User: The target is the bacterial RNA-binding protein Hfq: MSKKINIQDVFLNHLRKKRIPMTVYLVNGVKIEGVIKGFDNFVIIMKDESQKMIYKHAISTIEPSEEILELEMN

The starting binder is an antibody Fv: VH: QVQLQESGAEVMKPGASVKISCKATGYKFKIGRLEWVKQRPGHGLEWIGEILTLARKSYYNEKFKGKATFTADTSSNTAYMQLSSLTSEDSAVYYCARHHMGMDYWGQGTTLTVSS VL: DIELTQSPATLSVTPGDSVSLSCRASQSVETSLHWYQQKSHESPRLLIKYASSLQSGIPSRFSGSGSGTDFTLSINSVETEDFGMYFCQQSYVVPDTFGGGTKLEIK

Structure prediction before any mutation:
């Protein structure tokens, strides 16, 4: 069986492992800043001073504060 | 070393369009977030919007939707704001500014005068 | 939109005085509130980021405090180069907004 590369998972896991600060733009215009602590198919857990759970379908854009990892796609 | 160089002052007639440029040096423009701000005497500072260069996503203040359009050219490290259907209300100084934990570097400002 | 109300509108002081400038938000912006200085015929300059963090290159006589809706910019022992306009700005929710400004002028 071949594995499919999930670009979202690669991107999020890189931000989590490297503890790269990021800004999450919500569809309602709110901007949430912090470091990603974990995620699954439906949510992202972020932390700055407090933990926040963000539903993925409420997200418009994720902007890292640092250089983007080159994404490997196979 | 970060510098934002805006295009020069413009004098325009009502109904015209203008394109203001903002050339960036000293940082990685492709992954940057750039803000556009309007300043008129008596009206303070107004946020027009921002462009997230990597995501190719723009967010506009609703007041400027249809008035302002943002673009960016990563090959020349230059952002642009086009203002359409100019009126005297568009006479102002327009700034570009880099956002990196606040608007930490600003262009010198572009003065736009719209007169009949 | 989040309205930012700055007070006072004008603050007249003698160099050496210590002052505090207020910025109040119409709803919580958490700590996504920044302070700028603008002198005549110049672009704004970032002073304080995220309510309390001093921007690199800014003199330590500037400080910021607050969270939520109430924010303060403090200048300890005002110097002659500090006179000008001061603006707060929130980046918590689109659209970003600026306060109306406080003019710091010589008495």
């Amino acid at each position: 069986m071949s594995k499919k590369i999930n670009i979202q998972d690669v991107f999020l896991n890189h931000l989590r492992k490297k503890r790269i600060p990021m800004t999450v733009y919500l569809v309602n215009g709110v901007k949430i800043e912090g470091v990603i602590k974990g995620f699954d198919n439906f949510v992202i857990i972020m932390k700055d001073e407090s933990q926040k759970m963000i539903y993925k379908h409420a997200i418009s854009t994720i902007e890292p504060s640092e250089e983007i990892l080159e994404l490997e796609m196979n | 070393q970060v510098q934002l160089q805006e295009s020069g002052a413009e004098v325009m007639k009502p109904g015209a369009s203008v394109k203001i440029s903002c050339k960036a040096t000293g940082y990685k423009f492709k992954i940057g977030r750039l803000e556009w701000v309007k300043q008129r005497p008596g009206h303070g500072l107004e946020w027009i919007g921002e462009i997230l260069t990597l995501a190719r996503k723009s967010y506009y203040n609703e007041k400027f939707k249809g008035k302002a359009t943002f673009t960016a050219d990563t090959s020349s490290n230059t952002a642009y704001m086009q203002l359409s259907s100019l009126t005297s209300e568009d006479s102002a100084v327009y700034y570009c500014a880099r956002h990196h934990m606040g608007m930490d570097y600003w262009g010198q400002g572009t003065t736009l005068t719209v007169s009949s | 939109d989040i309205e930012l109300t700055q007070s006072p509108a004008t603050l007249s002081v003698t160099p050496g005085d210590s002052v505090s400038l207020s910025c109040r938000a119409s709803q919580s912006v958490e700590t996504s509130l920044h302070w700028y200085q603008q002198k005549s015929h110049e672009s704004p300059r970032l002073l304080i980021k995220y309510a309390s963090s001093l921007q690199s290159g800014i003199p330590s006589r500037f400080s910021g405090s607050g969270s939520g809706t109430d924010f303060t910019l403090s200048i300890n022992s005002v110097e002659t180069e500090d006179f000008g306009m001061y603006f707060c700005q929130q980046s918590y929710v689109v659209p970003d907004t600026f306060g109306g400004g406080t003019k710091l002028e010589i008495k």

How does it sit on the target?

Model: All structures and binding effects here come from computation, not measurement. H: and L: mark the binder's heavy and light chains, unprefixed residues are the target's, and numbering is sequential along each chain.

The Fv lies mainly across Hfq's strands. H:R33, H:E50, H:L52 and H:Y59 surround Y25, while H:E50 and L:D96 form salt bridges with K31. L:Y92 and L:V94 pair backbone to backbone with K31 and G29, and L:Y50 hydrogen-bonds to E33. Further salt bridges join H:R33 to E63, H:K28 to E67 and L:E30 to K52. This design is our first reference, meaning the best so far.

User: Suppose H:L54F is introduced. What happens to binding?

Model: It likely improves. In CDR-H2, leucine rests against I68 alone, whereas phenylalanine also reaches F11 and P64, suggesting that the ring fills this nonpolar patch better. The backbone from H:T53 to H:A55 gains hydrogen bonds to E63, and H:K57 bonds to S60, although H:R33 loses its E63 salt bridge. This variant becomes the reference.

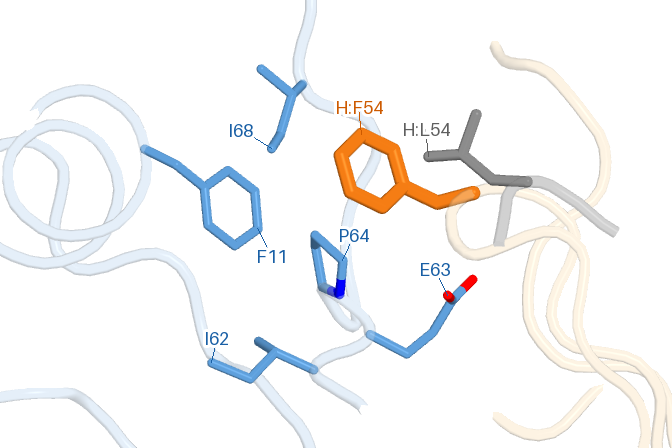
H:L54F near F11, E63, P64 and I68, with the old side chain gray, the new one orange and target residues blue. Only one of the repeated predictions is pictured each time, with dashes for its possible hydrogen bonds; the text goes by what most predictions agree on, which may be fewer bonds.

User: True or false: L:T31S binds less tightly than the reference.

Model: False; predicted binding is roughly equal. This CDR-L1 position trades packing against E49 for a hydrogen bond to it, apparently an even exchange. Threonine stays.

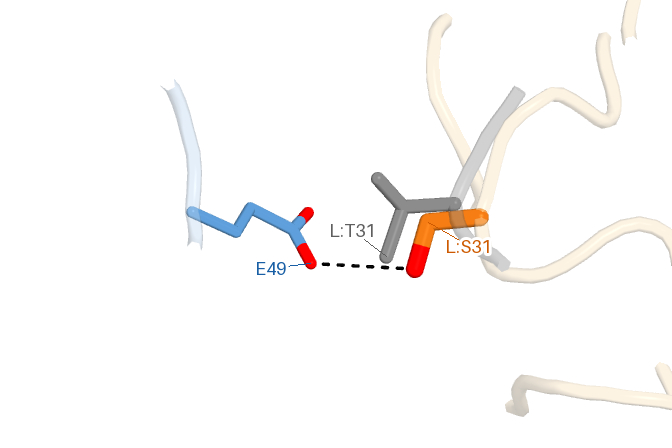
L:T31S beside E49.

User: Would H:F54Y bind better or worse?

Model: Neither; it is modelled as about the same. Tyrosine keeps F11, P64 and the backbone bond to E63 but loses I68, while H:K57 settles against T61. The hydroxyl seems to add nothing overall, so phenylalanine remains.

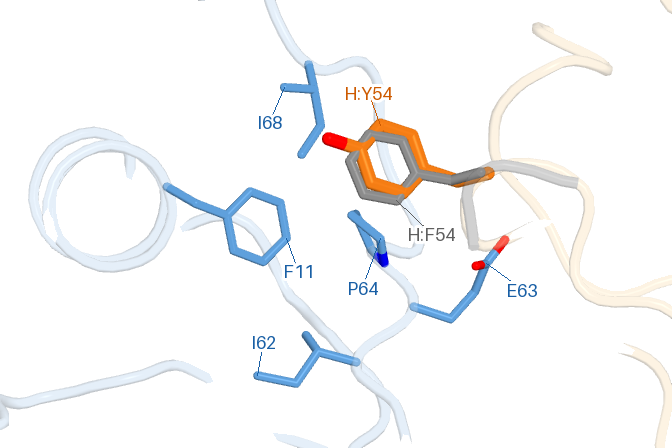
H:F54Y with F11, E63, P64 and I68.

User: Suppose H:L52G + L:V94A go in together. What happens?

Model: Binding probably weakens greatly. In the reference, H:L52 in CDR-H2 lies against Y25 and E63, and L:V94 in CDR-L3 bonds to G29 through the backbone. The variant has no reliably modelled position on Hfq, so contacts cannot explain the loss or assign it to either edit. Neither is kept.

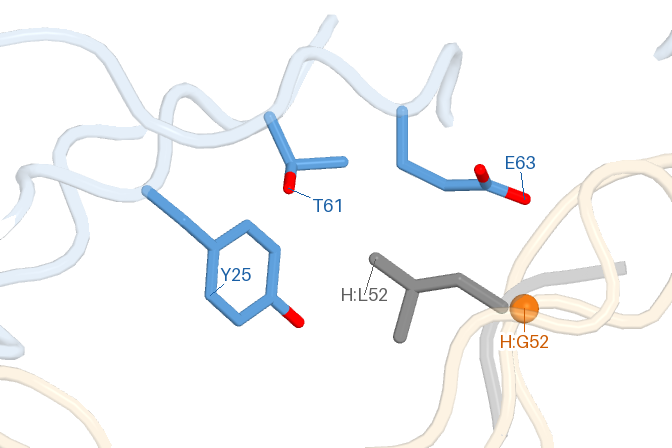
H:L52G laid onto the earlier design's pose, with Y25, T61 and E63.

User: True or false: L:E30S loosens binding.

Model: False; the prediction is about level. Serine in CDR-L1 gives up the K52 salt bridge, and L:V93 comes away from G29, so both contacts appear dispensable. The reference stands.

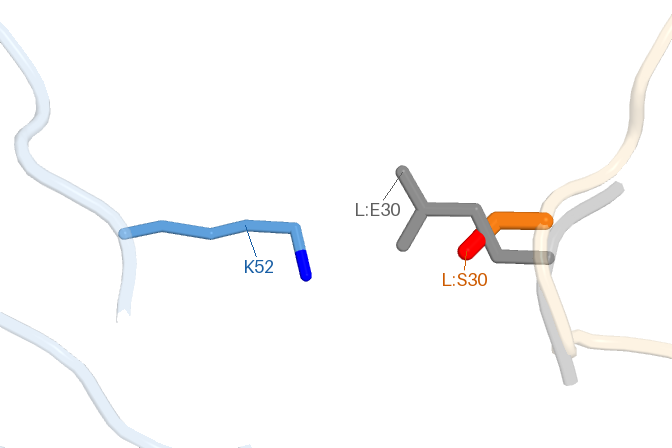
L:E30S near K52.

User: Would H:F29K + H:L52G do better or worse than the reference?

Model: Better, by prediction, and both edits carry forward. H:F29 in CDR-H1 has no stable target contact, while lysine grazes the acidic E66. Glycine gives up leucine's packing on Y25 and only skims E63. H:F54 leaves F11 and gains E63, E66 and E67, and H:K57 loses its S60 bond.

Glycine may let the loop resettle, and lysine may suit the negative surface, but neither effect is isolated. The earlier loss with H:L52G therefore seems to depend on the accompanying edit.

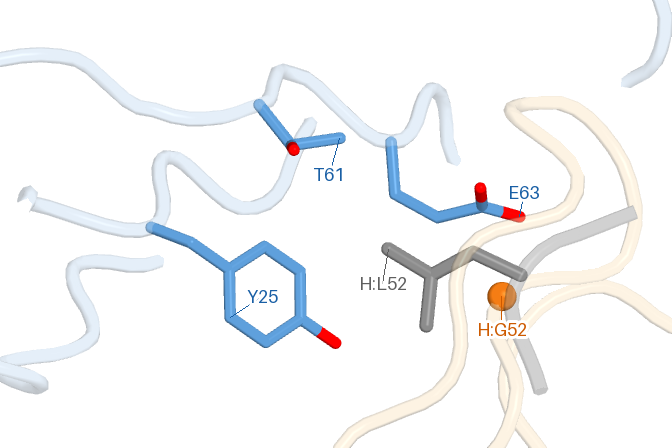
H:L52G with Y25, T61 and E63.

User: What if H:M101L is introduced?

Model: Probably little changes. Methionine in CDR-H3 packs against E33, which leucine hardly reaches, suggesting that this contact contributes little. The edit is not kept.

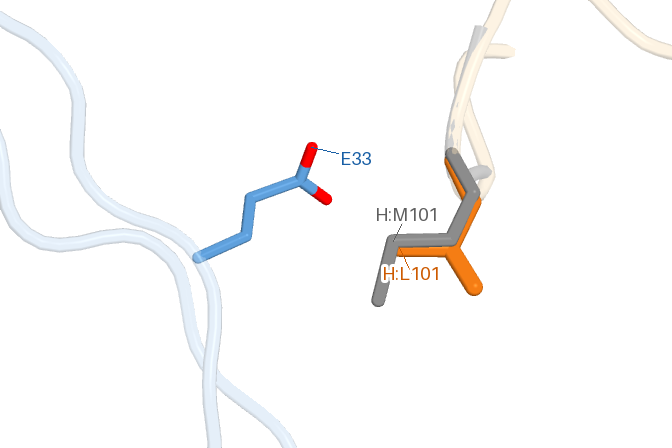
H:M101L beside E33.

User: True or false: H:R33I + H:Y59T binds less tightly.

Model: True; predicted binding is far weaker. H:R33 in CDR-H1 now hydrogen-bonds to T23 and Y25 and pairs with E33, whereas isoleucine merely rests on E63. In CDR-H2, threonine loses tyrosine's T61 bond and most of its Y25 packing. H:F54 also swings from the glutamates back to F11. New contacts of H:K30 with E67 and H:K57 with Y25 evidently cannot compensate. The edits' shares are unresolved, and both are dropped.

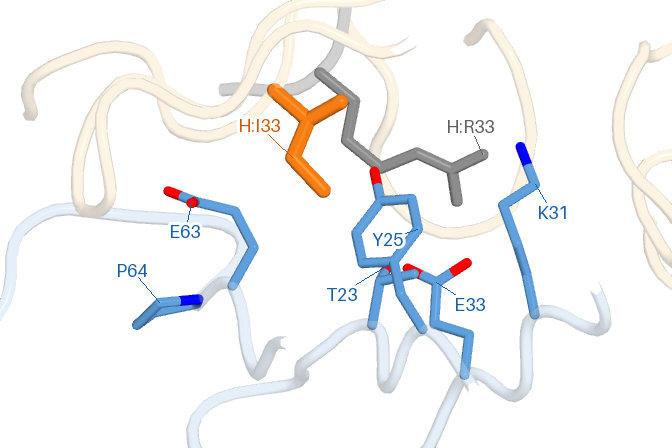
H:R33I with T23, Y25, E33 and E63.

User: Would H:M101F bind better or worse?

Model: Better than the reference, in the prediction. Where methionine meets only E33, phenylalanine covers P21, E33 and G34 and adds a backbone hydrogen bond to E33. H:H100 also gains packing on P21, and H:K29 on E66. Since leucine brings no gain, a broad, flat ring probably suits this proline and glycine surface better than hydrophobicity alone. This is the new reference.

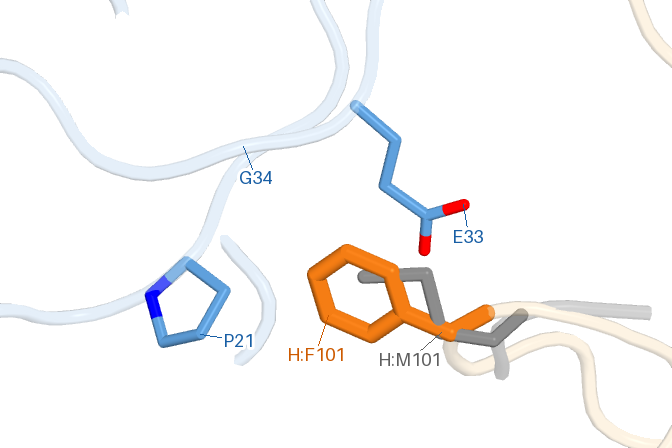
H:M101F with P21, E33 and G34.

User: Suppose the binder takes H:E50W + L:Y50I. What follows?

Model: A large loss of binding is expected. H:E50 in CDR-H2 bonds to Y25 and pairs with K31, while L:Y50 in CDR-L2 bonds to E33. The replacements remove the charge and hydroxyl involved, a plausible cause, but no dependable pose emerges to confirm it or separate the edits. The reference stays.

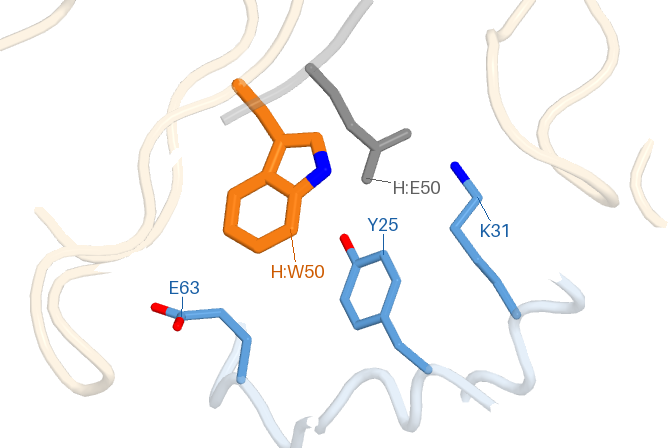
H:E50W with Y25, K31 and E63.

User: True or false: H:Y59K weakens binding.

Model: True, and by a large predicted margin. Lysine still lies against Y25, but a flexible, charged chain probably replaces an aromatic partner poorly. Elsewhere, H:R33 loses its E33 salt bridge, H:K29 its E66 packing and H:F54 its E63 packing. Tyrosine is retained.

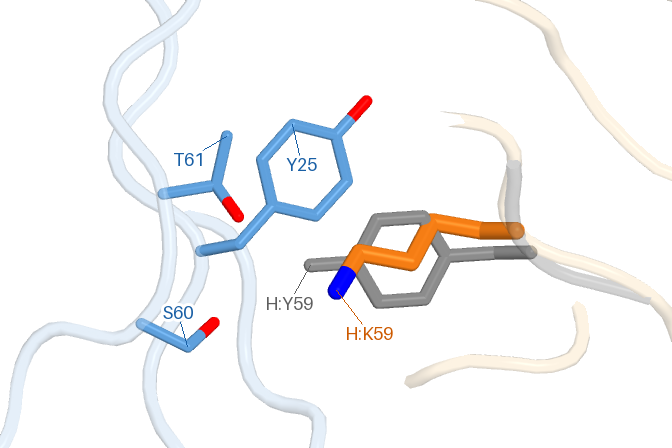
H:Y59K with Y25, S60 and T61.

User: Is H:R56N better or worse than the reference?

Model: Neither; computed binding is similar. This CDR-H2 arginine only brushes E63, and asparagine makes no lasting contact, so little seems at stake. Arginine stays.

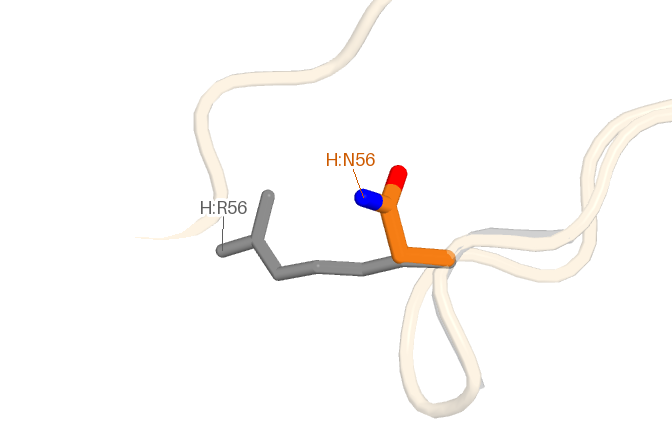
H:R56N, with no target residue close enough to draw.

User: Suppose H:E50M is made. How does binding respond?

Model: It probably weakens. Methionine preserves the packing on Y25 but loses both the hydrogen bond to it and the K31 salt bridge, suggesting that the carboxylate matters. H:R33 also loses its T23 packing and E33 salt bridge, and H:A55 replaces H:F54 in packing against E63. Glutamate remains.

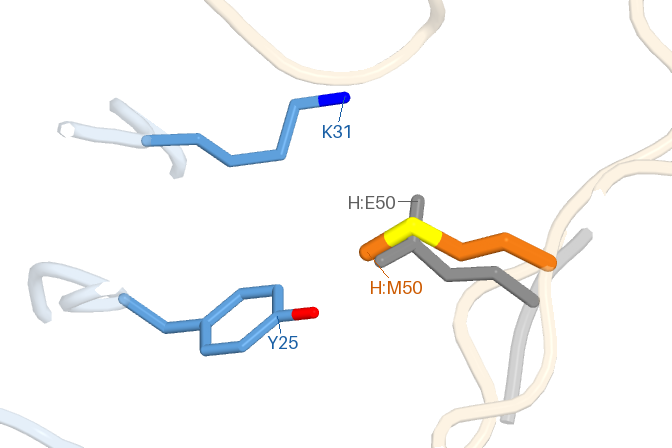
H:E50M with Y25 and K31.

User: True or false: H:H100L binds less tightly.

Model: False; it is predicted to bind about equally. In CDR-H3, histidine's packing on P21 gives way to glancing contacts with P21, E33 and S65. That packing appears nonessential, and the reference is unchanged.

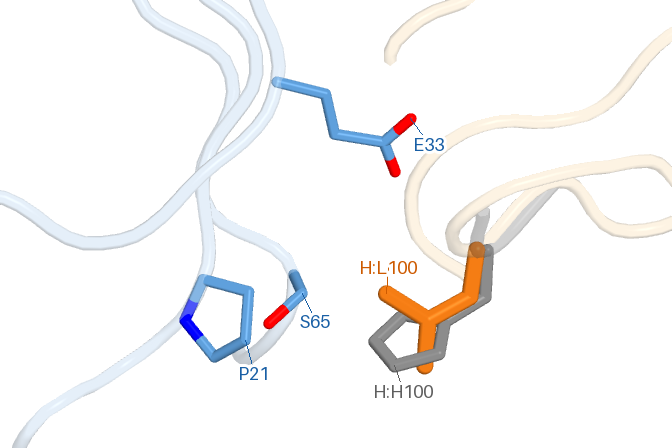
H:H100L with P21, E33 and S65.

User: Would H:G32S bind better or worse?

Model: About the same, as modelled. Glycine in CDR-H1 scarcely meets E63, whereas serine hydrogen-bonds to E63 and the P64 backbone and rests against S65. The added contacts do not explain the flat result, though new hydrogen bonds often just replace bonds to water. Glycine stays.

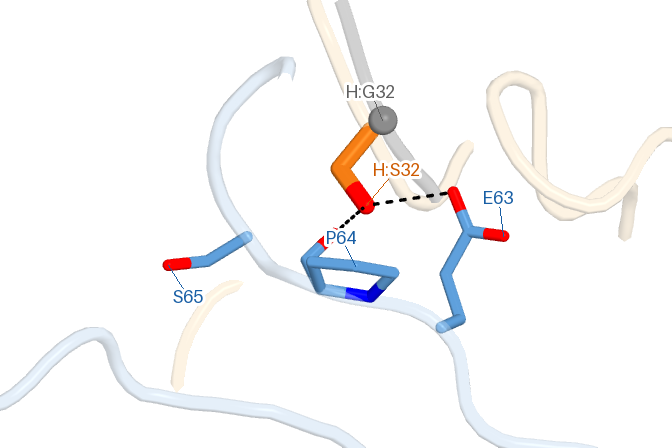
H:G32S with E63, P64 and S65.

User: What happens if H:R33Y is introduced?

Model: Binding likely falls sharply. Arginine's links to T23, Y25 and E33 vanish, and the Fv adopts a different pose, with tyrosine bonding to H14 and lying against H14, K18, L69 and E70. Arginine's reach and charge probably help anchor the reference pose, despite the positive K31 nearby. It is retained.

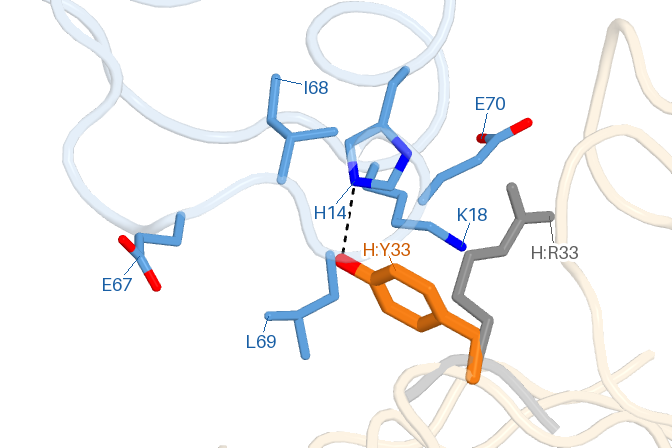
H:R33Y with the old binder laid onto the new pose, showing H14, K18, L69 and E70.

User: True or false: L:T31S weakens the current reference.

Model: False; predicted binding is again roughly equal. Threonine now has no persistent target contact, and serine only grazes E49, as befits a peripheral position. The edit is left out.

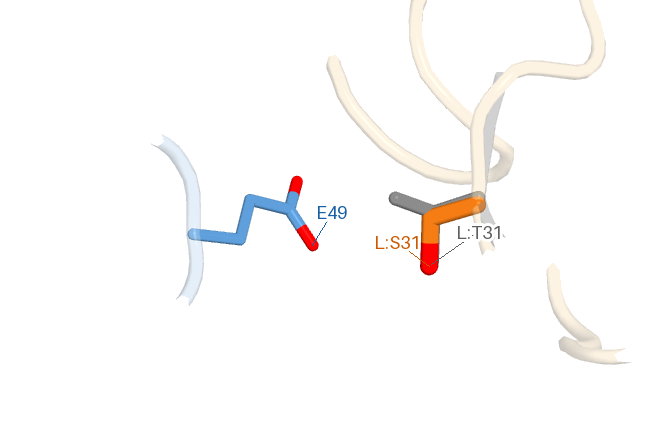
L:T31S near E49.

User: Which design is best overall?

Model: The one carrying H:F29K + H:L52G + H:L54F + H:M101F: VH: QVQLQESGAEVMKPGASVKISCKATGYKKKIGRLEWVKQRPGHGLEWIGEIGTFARKSYYNEKFKGKATFTADTSSNTAYMQLSSLTSEDSAVYYCARHHFGMDYWGQGTTLTVSS VL: DIELTQSPATLSVTPGDSVSLSCRASQSVETSLHWYQQKSHESPRLLIKYASSLQSGIPSRFSGSGSGTDFTLSINSVETEDFGMYFCQQSYVVPDTFGGGTKLEIK

It is predicted to bind far better than the start, with moderate confidence in the modelled interface.

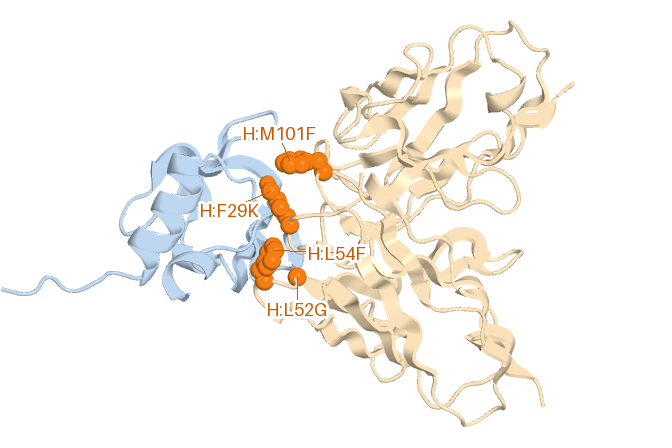
The final complex, with Hfq pale blue, the binder pale orange and side chains that differ from the start as orange spheres.

User: What does this target want from a binder?

Model: The predictions favor a polar center: arginine at H:33 for T23, Y25 and E33, and glutamate at H:50 for Y25 and K31, with tyrosine at H:59 against Y25. The light chain supports this through backbone pairing with G29 and K31, L:D96 on K31 and L:Y50 on E33, though no variant isolates those contacts.

On the flanks, they favor aromatic rings: phenylalanine at H:101 over P21 and G34, and phenylalanine or tyrosine at H:54 by P64. Lysine at H:29, which ends up salt-bridged to E66, and glycine at H:52 are favored as a pair. The edits tried at L:30, L:31, H:32, H:56 and H:100 make little predicted difference.

The predictions argue against removing the charge at H:33 or H:50, putting lysine at H:59, or combining H:L52G with L:V94A.